Editing a minibinder against a metallo-beta-lactamase domain protein

The target is a metallo-beta-lactamase domain-containing protein from Enterobacteriaceae.

Target sequence: MITLCKACGTSYEIADTHPTHCPICEDERQYVPASGQQWVDFDALRASHTNKWQQHDDSLLSFRTVPDFAIDQRAFILRTPEGNILWDCIPTLDDATKTLIHSLGGLKAIAISHPHYYSTMQDWAAEFNAPHLPS

Starting binder: MKRRFSLELAVWFDEDGNLVLKLYPKRSEKRRKIKRLYFKKFEKFARSFNPEFVESVRLEIDGDNVILYVKLKQ

The two are predicted to dock like this:
Amino acid sequence: MITLCKACGTSYEIADTHPTHCPICEDERQYVPASGQQWVDFDALRASHTNKWQQHDDSLLSFRTVPDFAIDQRAFILRTPEGNILWDCIPTLDDATKTLIHSLGGLKAIAISHPHYYSTMQDWAAEFNAPHLPS
Amino acid sequence: MKRRFSLELAVWFDEDGNLVLKLYPKRSEKRRKIKRLYFKKFEKFARSFNPEFVESVRLEIDGDNVILYVKLKQ
């Protein structure tokens, strides 16, 4: 089962119990609320959250999770003549998001701006058969 | 200075399984000239869908909103 840290949004594959701490939050320290570390599974997140999209110009889309989740990450899709590139990742890879991106031509590649996106990026790479670009 | 269009998109599935995109301008951009520019932008967007996945795209204007109905191939 896939569980997510509610503070930073990092996903973890687990057997049957939530982790006691999030290594990403421990390294960065500023995301965990005073009430302590909290967790949500991926299916529960998808049941209560969706993505809000923006078109910034002809070649640039962005999206973010609504209601706000974790550190309120945004992801971007840059549309180029040679394919679409995803910049950063968010965990709300729901059916509408999958279908929209496939309908626009899928993803050629994925790039991330921070290591905390890495685990989520693997879900996106698998869905779209898209390689991670080195920074 | 050229004004950049930033449009909010609502995306969902309808009862027929079409992907539906509702595009609407910011409140301050509801003038008729701006609607014509949005229509041109949406036509261009509608032509950019992948024909491997998409059977057809229909564009409809609903008041101040533009709606794309994306019919998927089986």

All structures here are modelled, and every effect on binding is a prediction rather than a measurement.

Would I regret ordering a mutant with Leu9 to Ile, Leu21 to Asp and Phe49 to Met? The binder's Leu9 rests on the target's Trp53 and pairs with its backbone, Leu21 grazes the target's Leu100, and Phe49 lies against its Ser103 and Leu104. Probably: predicted binding is far worse, with no reliable placement of the binder. A charge near hydrophobic Leu100 could be costly, but the edits cannot be separated.

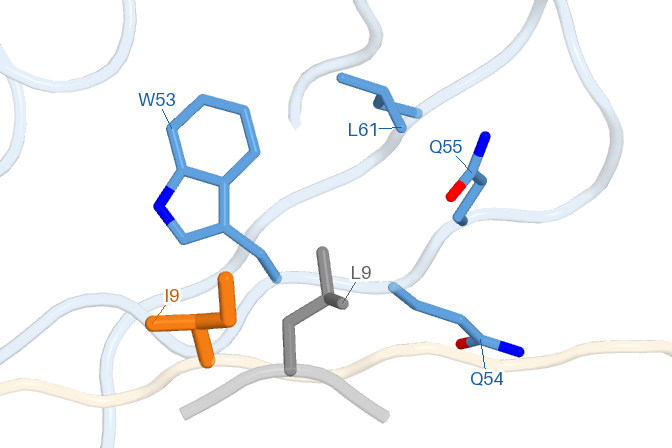
Leu9 to Ile near Trp53 and Gln55, with the old side chain gray, the new one orange and target residues blue. In every panel, a dashed line is a polar contact in that particular model; the discussion ignores those that don't recur across predictions.

How do Ser6 to Gln, Phe49 to Met and Asn50 to Gln rate together? Ser6 skims the target's Gln54 to His56, Phe49 covers its Ser103 and Leu104, and Asn50 makes a backbone hydrogen bond with that Ser103. Very harmful, the prediction says. Again no credible complex forms. Both mutants so far lose the Phe49 ring, making it a suspect.

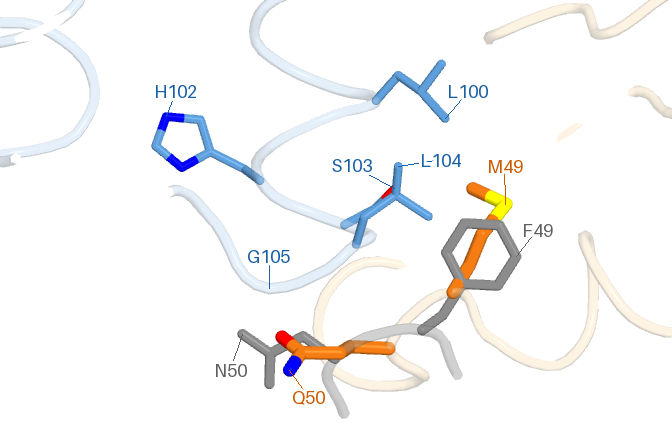
Asn50 to Gln and Phe49 to Met beside the target's Ser103, Leu104 and Gly105.

Do Leu19 to Ser, Ser48 to Gln and Leu72 to Ser make a better or worse binder? Both leucines touch the target's Thr99, Leu19 also reaches its Ala96 and Leu100, and Ser48 hydrogen-bonds to its Arg79. A far worse one is predicted, and its position on the target is uncertain. Shrinking two leucines to serines plausibly strips hydrophobic cover from the target's helix.

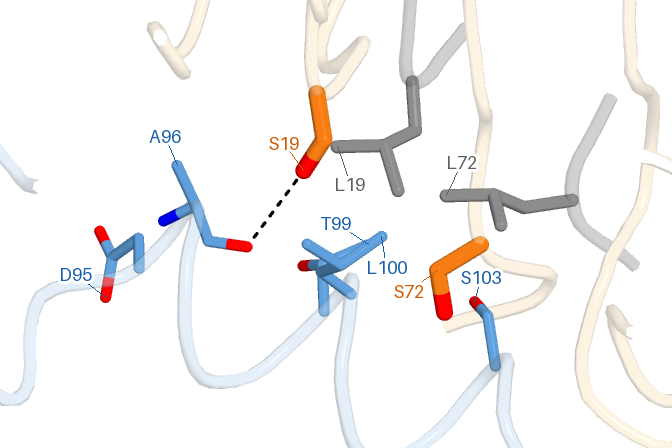
Leu19 to Ser and Leu72 to Ser near the target's Ala96, Thr99 and Leu100.

Does Leu9 to Phe hurt binding? Leu9, on the binder's first strand, meets the target's Trp53 through both backbone and side chain. No, it is predicted to help, and this mutant becomes the current lead. Phe9 keeps both interactions, and a broad ring probably suits the tryptophan better. The binder's Leu7, Glu8 and Tyr24 gain packing on the same target strand, although Arg4 loses its salt bridge to the target's Asp57.

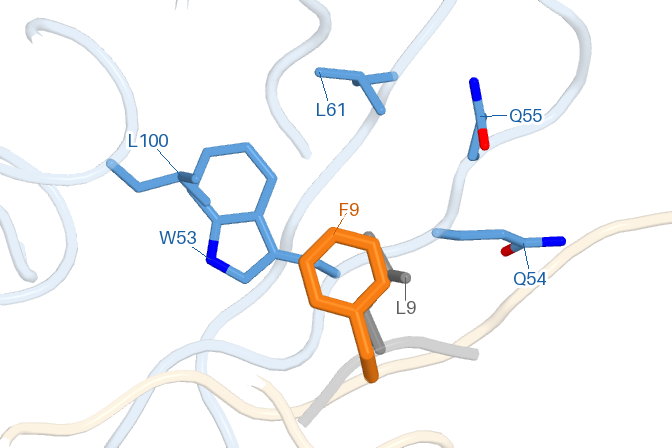
Leu9 to Phe beside the target's Trp53, Leu61 and Leu100.

With Phe9 in place, is Val11 to Met an order I'd regret? Val11 sits against the target's Trp53 and Leu100. Probably, since modelled binding weakens. Met11 keeps both partners and even reaches the target's Ala96, so the contacts offer little explanation. Compact, branched valine may simply suit this strand position better.

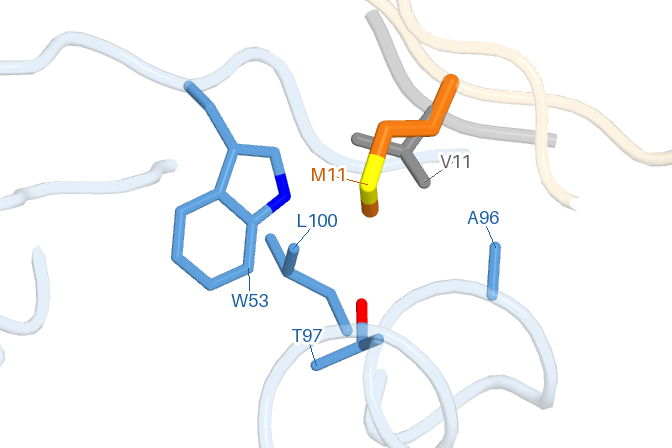
Val11 to Met among the target's Trp53, Ala96 and Leu100.

What rating does Phe45 to Gln earn? From the binder's helix, Phe45 presses on the target's Gln55, Leu61 and Leu104. Harmful, most likely, going by the model. Gln45 only brushes the target's Gln55. Phe9 picks up contact with its Leu61, but that apparently cannot make up for a polar amide replacing a ring against two leucines.

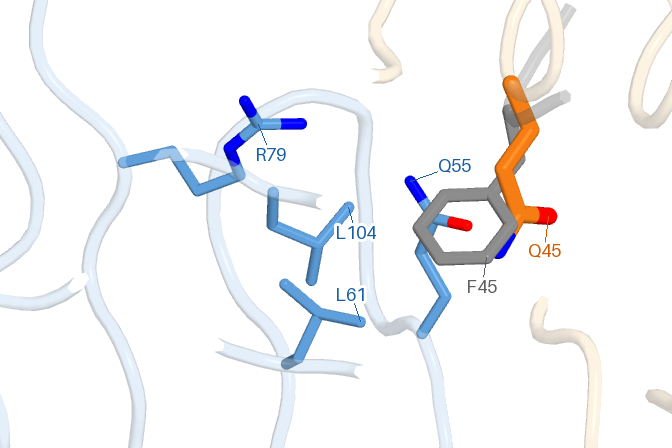
Phe45 to Gln near the target's Gln55, Leu61 and Leu104.

Is the binder better or worse with Leu7 to Lys, Tyr24 to Phe and Lys44 to Arg? Leu7 pairs with the backbone of the target's Gln55, Tyr24 leans on its Lys52, and Lys44 forms a salt bridge with its Asp58. Neither; predicted binding stays comparable. Lys7 and Arg44 preserve their predecessors' contacts, while Phe24 and the Glu8 salt bridge let go of the target's Lys52, which seems dispensable. The current lead stays.

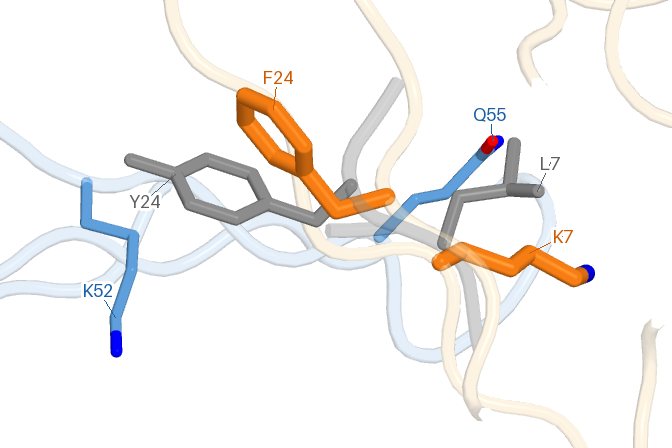
Leu7 to Lys and Tyr24 to Phe with the target's Gln55 and Lys52.

Do Ser6 to Gln, Phe13 to His and Phe49 to Arg harm binding? In the current lead, Ser6 hydrogen-bonds to the target's Gln54, Phe13 covers its Asp95, Ala96 and Thr99, and Phe49 touches its Leu100, Ser103 and Leu104. Yes, severely, in the prediction, which finds no dependable binding arrangement. Making both hydrophobic rings polar or charged is a likely cause.

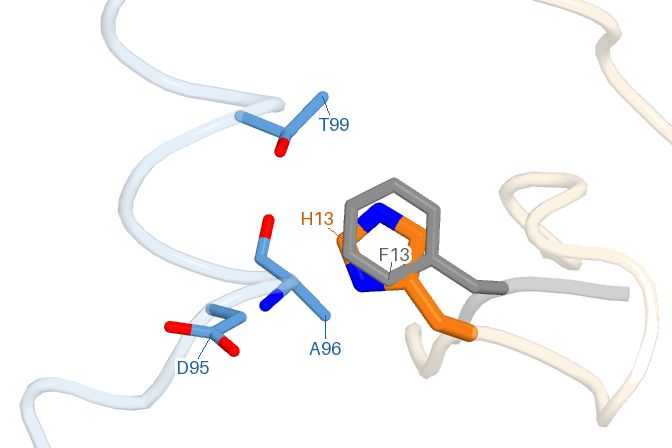
Phe13 to His by the target's Asp95, Ala96 and Thr99.

Would I be sorry to order Leu7 to Met? Leu7 lies along the target's Gln55, backbone bonded to backbone. Not really; computed binding is about the same. Met7 keeps the bond and the packing, as lysine did, suggesting that side-chain identity matters little here.

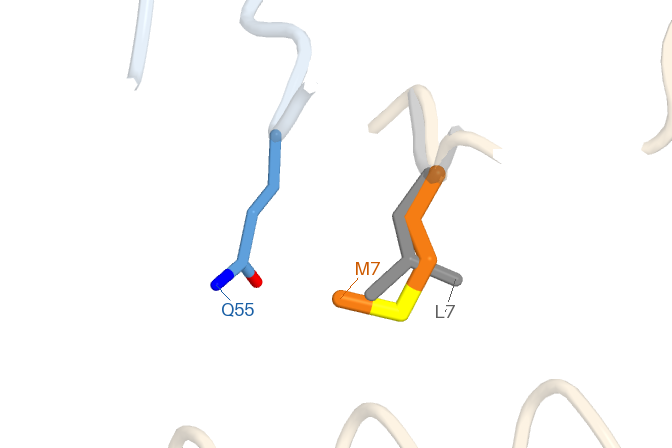
Leu7 to Met next to the target's Gln55.

How should Lys44 to Arg, Ser48 to Thr and Asn50 to Asp be rated? These binder residues bond to the target's Asp58, Arg79 and Ser103 backbone, respectively. Beneficial, the model suggests, and this becomes the current lead. All those interactions persist, so no new contact explains the gain. Threonine keeps a hydroxyl and adds a methyl, and aspartate might complement the target's Arg79, but no edit can take sole credit.

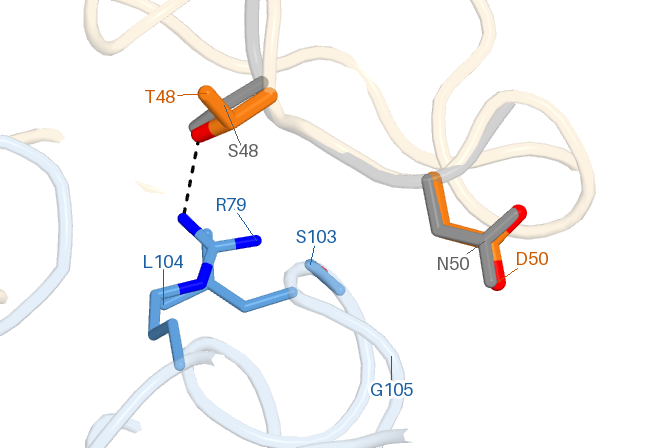
Ser48 to Thr and Asn50 to Asp near the target's Arg79 and Ser103.

Building on that, do Arg4 to His, Phe13 to Tyr and Asp50 to Glu give a better or worse binder? Arg4 bonds to the backbone of the target's His56, Phe13 rests on its Asp95, Ala96 and Thr99, and Asp50 pairs with its Ser103. A much worse one, as modelled. The binder shifts: His4 and Glu50 lose steady contact, Tyr13 leaves the target's Thr99, and Leu7 stops pairing with its Gln55. New contacts with the target's Thr50 apparently do not compensate, and the trigger is unclear.

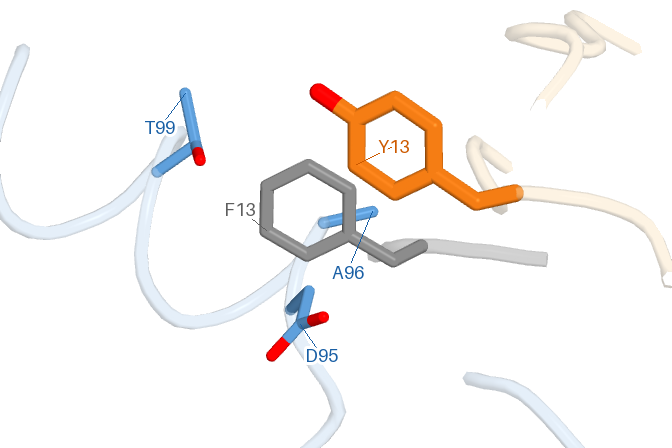
Phe13 to Tyr near the target's Asp95, Ala96 and Thr99, with the old binder laid onto the new pose.

Does binding suffer from Leu7 to Pro, Glu8 to Pro and Phe13 to Leu? Leu7 pairs with the target's Gln55, Glu8 forms a salt bridge with its Lys52, and Phe13 sits on its helix at Asp95, Ala96 and Thr99. No, predicted binding is essentially unchanged. Proline has no backbone NH or charge, and both the pairing and the bridge go, but Ser6 makes new backbone-mediated bonds to the target's Gln54 and Gln55 that may compensate. Leu13 covers the same patch, so a ring seems optional there.

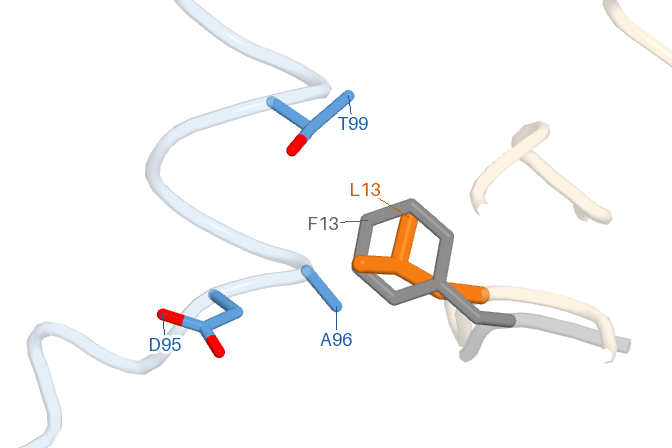
Phe13 to Leu against the target's Asp95, Ala96 and Thr99.

Would Leu7 to Met be a regrettable order in the current lead, now carrying Arg44, Thr48 and Asp50? Leu7 still pairs with and rests on the target's Gln55. Not really; the prediction hardly moves. Met7 again reproduces both contacts.

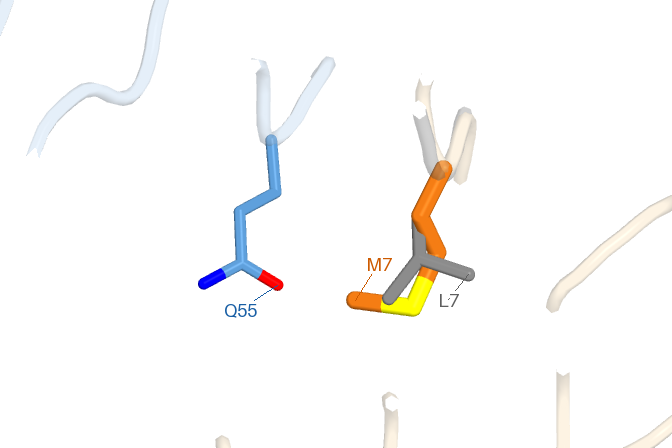
Leu7 to Met alongside the target's Gln55.

Where does Tyr24 to Glu rate? Tyr24, in a binder loop, leans on the target's Lys52. Neutral, by the model's estimate. Despite its opposite charge, Glu24 only grazes the lysine and forms no salt bridge, so this contact looks peripheral.

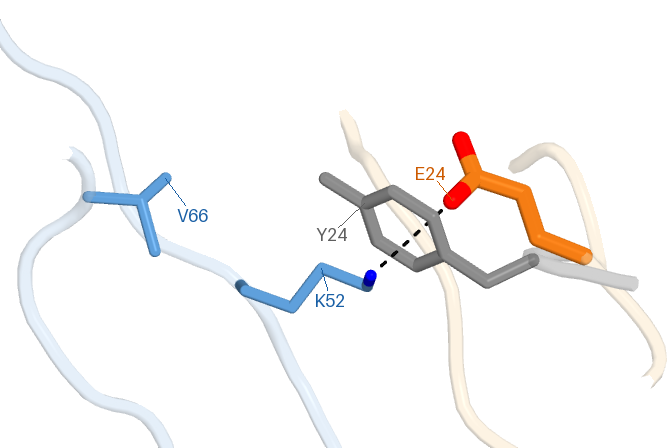
Tyr24 to Glu near the target's Lys52 and Val66.

Do Tyr24 to Glu, Phe53 to Tyr and Glu60 to Val leave the binder better or worse? Tyr24 meets the target's Lys52, Phe53 lies on its His102 and Ser103, and Glu60 has no lasting target contact. Neither; it is expected to bind comparably. Tyr53 keeps the same partners, probably because the ring survives, while Glu24 scarcely reaches the target and Val60 stays clear.

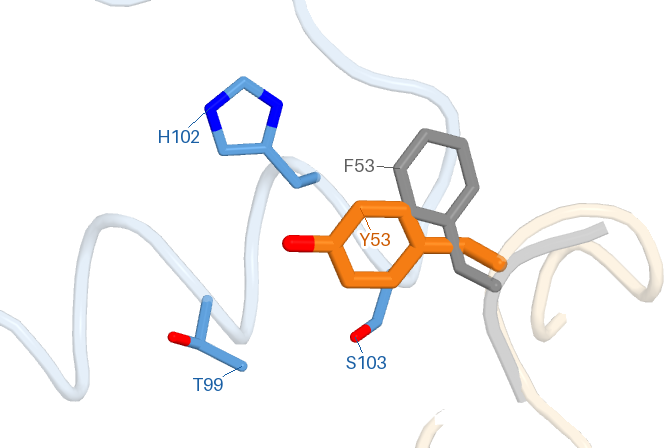
Phe53 to Tyr by the target's Thr99, His102 and Ser103.

Does Phe53 to Tyr hurt on its own? The binder's Phe53 sits against His102 and Ser103 at the end of the target's helix. Yes, predicted binding falls sharply. Tyr53 still touches both, and only Leu7's packing on the target's Gln55 disappears. The contacts do not explain so large a drop, especially as the previous mutant tolerated this edit.

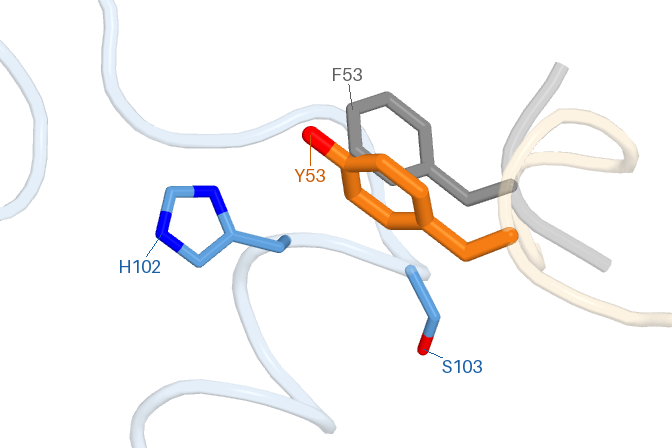
Phe53 to Tyr with the target's His102 and Ser103.

Would I regret ordering Lys41 to Arg, Phe53 to Tyr and Leu59 to Val? Lys41 brushes the target's Gln55, Phe53 meets its His102 and Ser103, and Leu59 makes no steady contact. Not really; modelled binding holds about level. Arg41 also skims the target's Asp57, Val59 stays away, and Tyr53 keeps its contacts. Tyrosine's effect may depend on the accompanying edits or reflect variability in the prediction, and the current lead keeps Phe53.

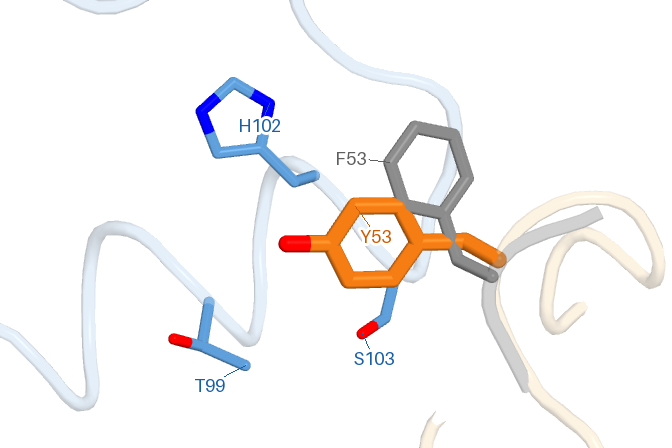
Phe53 to Tyr near the target's Thr99, His102 and Ser103.

How would you rate Val11 to Ala, Lys41 to Met and Phe49 to Glu? Val11 touches the target's Trp53 and Leu100, Lys41 grazes its Gln55, and Phe49 covers its Leu100, Ser103 and Leu104. Strongly harmful, according to the prediction. Ala11 loses its packing, though it gains a backbone bond to the target's Asn51, Glu49 disengages, and Met41 changes little. Lost hydrophobic contact around the target's Leu100 is the likely reason.

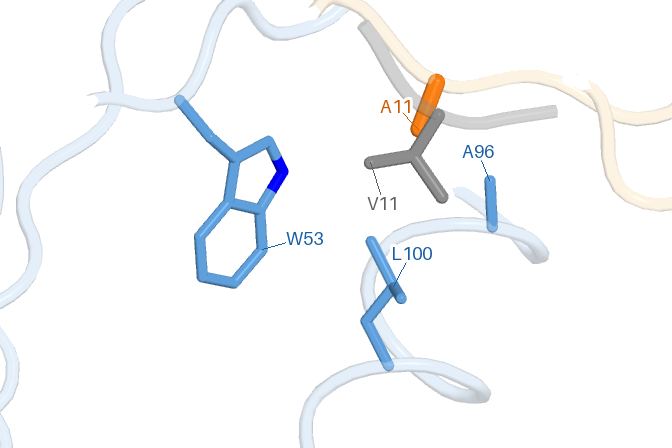
Val11 to Ala near the target's Trp53, Ala96 and Leu100.

The best design overall carries Leu9 to Phe, Lys44 to Arg, Ser48 to Thr and Asn50 to Asp. It is predicted to bind far better than the starting binder, with a confidently modelled interface.

Final binder: MKRRFSLEFAVWFDEDGNLVLKLYPKRSEKRRKIKRLYFKKFERFARTFDPEFVESVRLEIDGDNVILYVKLKQ

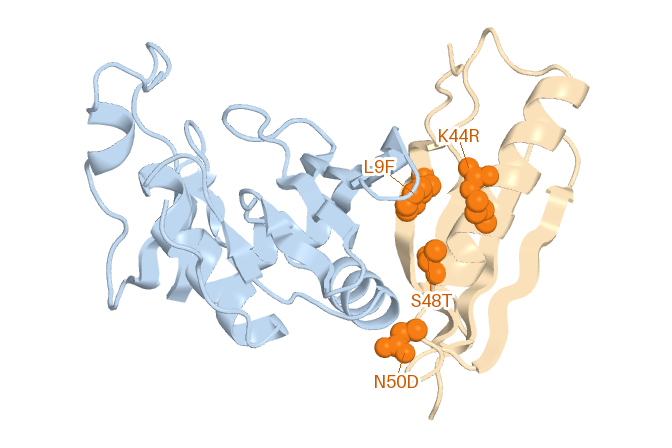
The final complex, with the target pale blue, the binder pale orange and side chains that differ from the start as orange spheres.

The predictions favor a binder that pairs a strand with the target's Trp53 to Gln55 and covers the hydrophobic surface formed by its Trp53, Leu61, Leu100 and Leu104. Single edits support phenylalanine at binder positions 9 and 45 and valine at 11. Combined edits suggest keeping Phe49, Leu19 and Leu72, with phenylalanine or leucine at 13, against the target's helix.

Around that core, the favored set is Arg44 for the target's Asp58, Thr48 for its Arg79, and Asp50 bonding through the backbone to its Ser103. Binder positions 7 and 24 are forgiving. The predictions argue against polar or charged replacements in the hydrophobic patch, lengthening Val11 to methionine, and relying on tyrosine at binder position 53, where phenylalanine is the safer choice.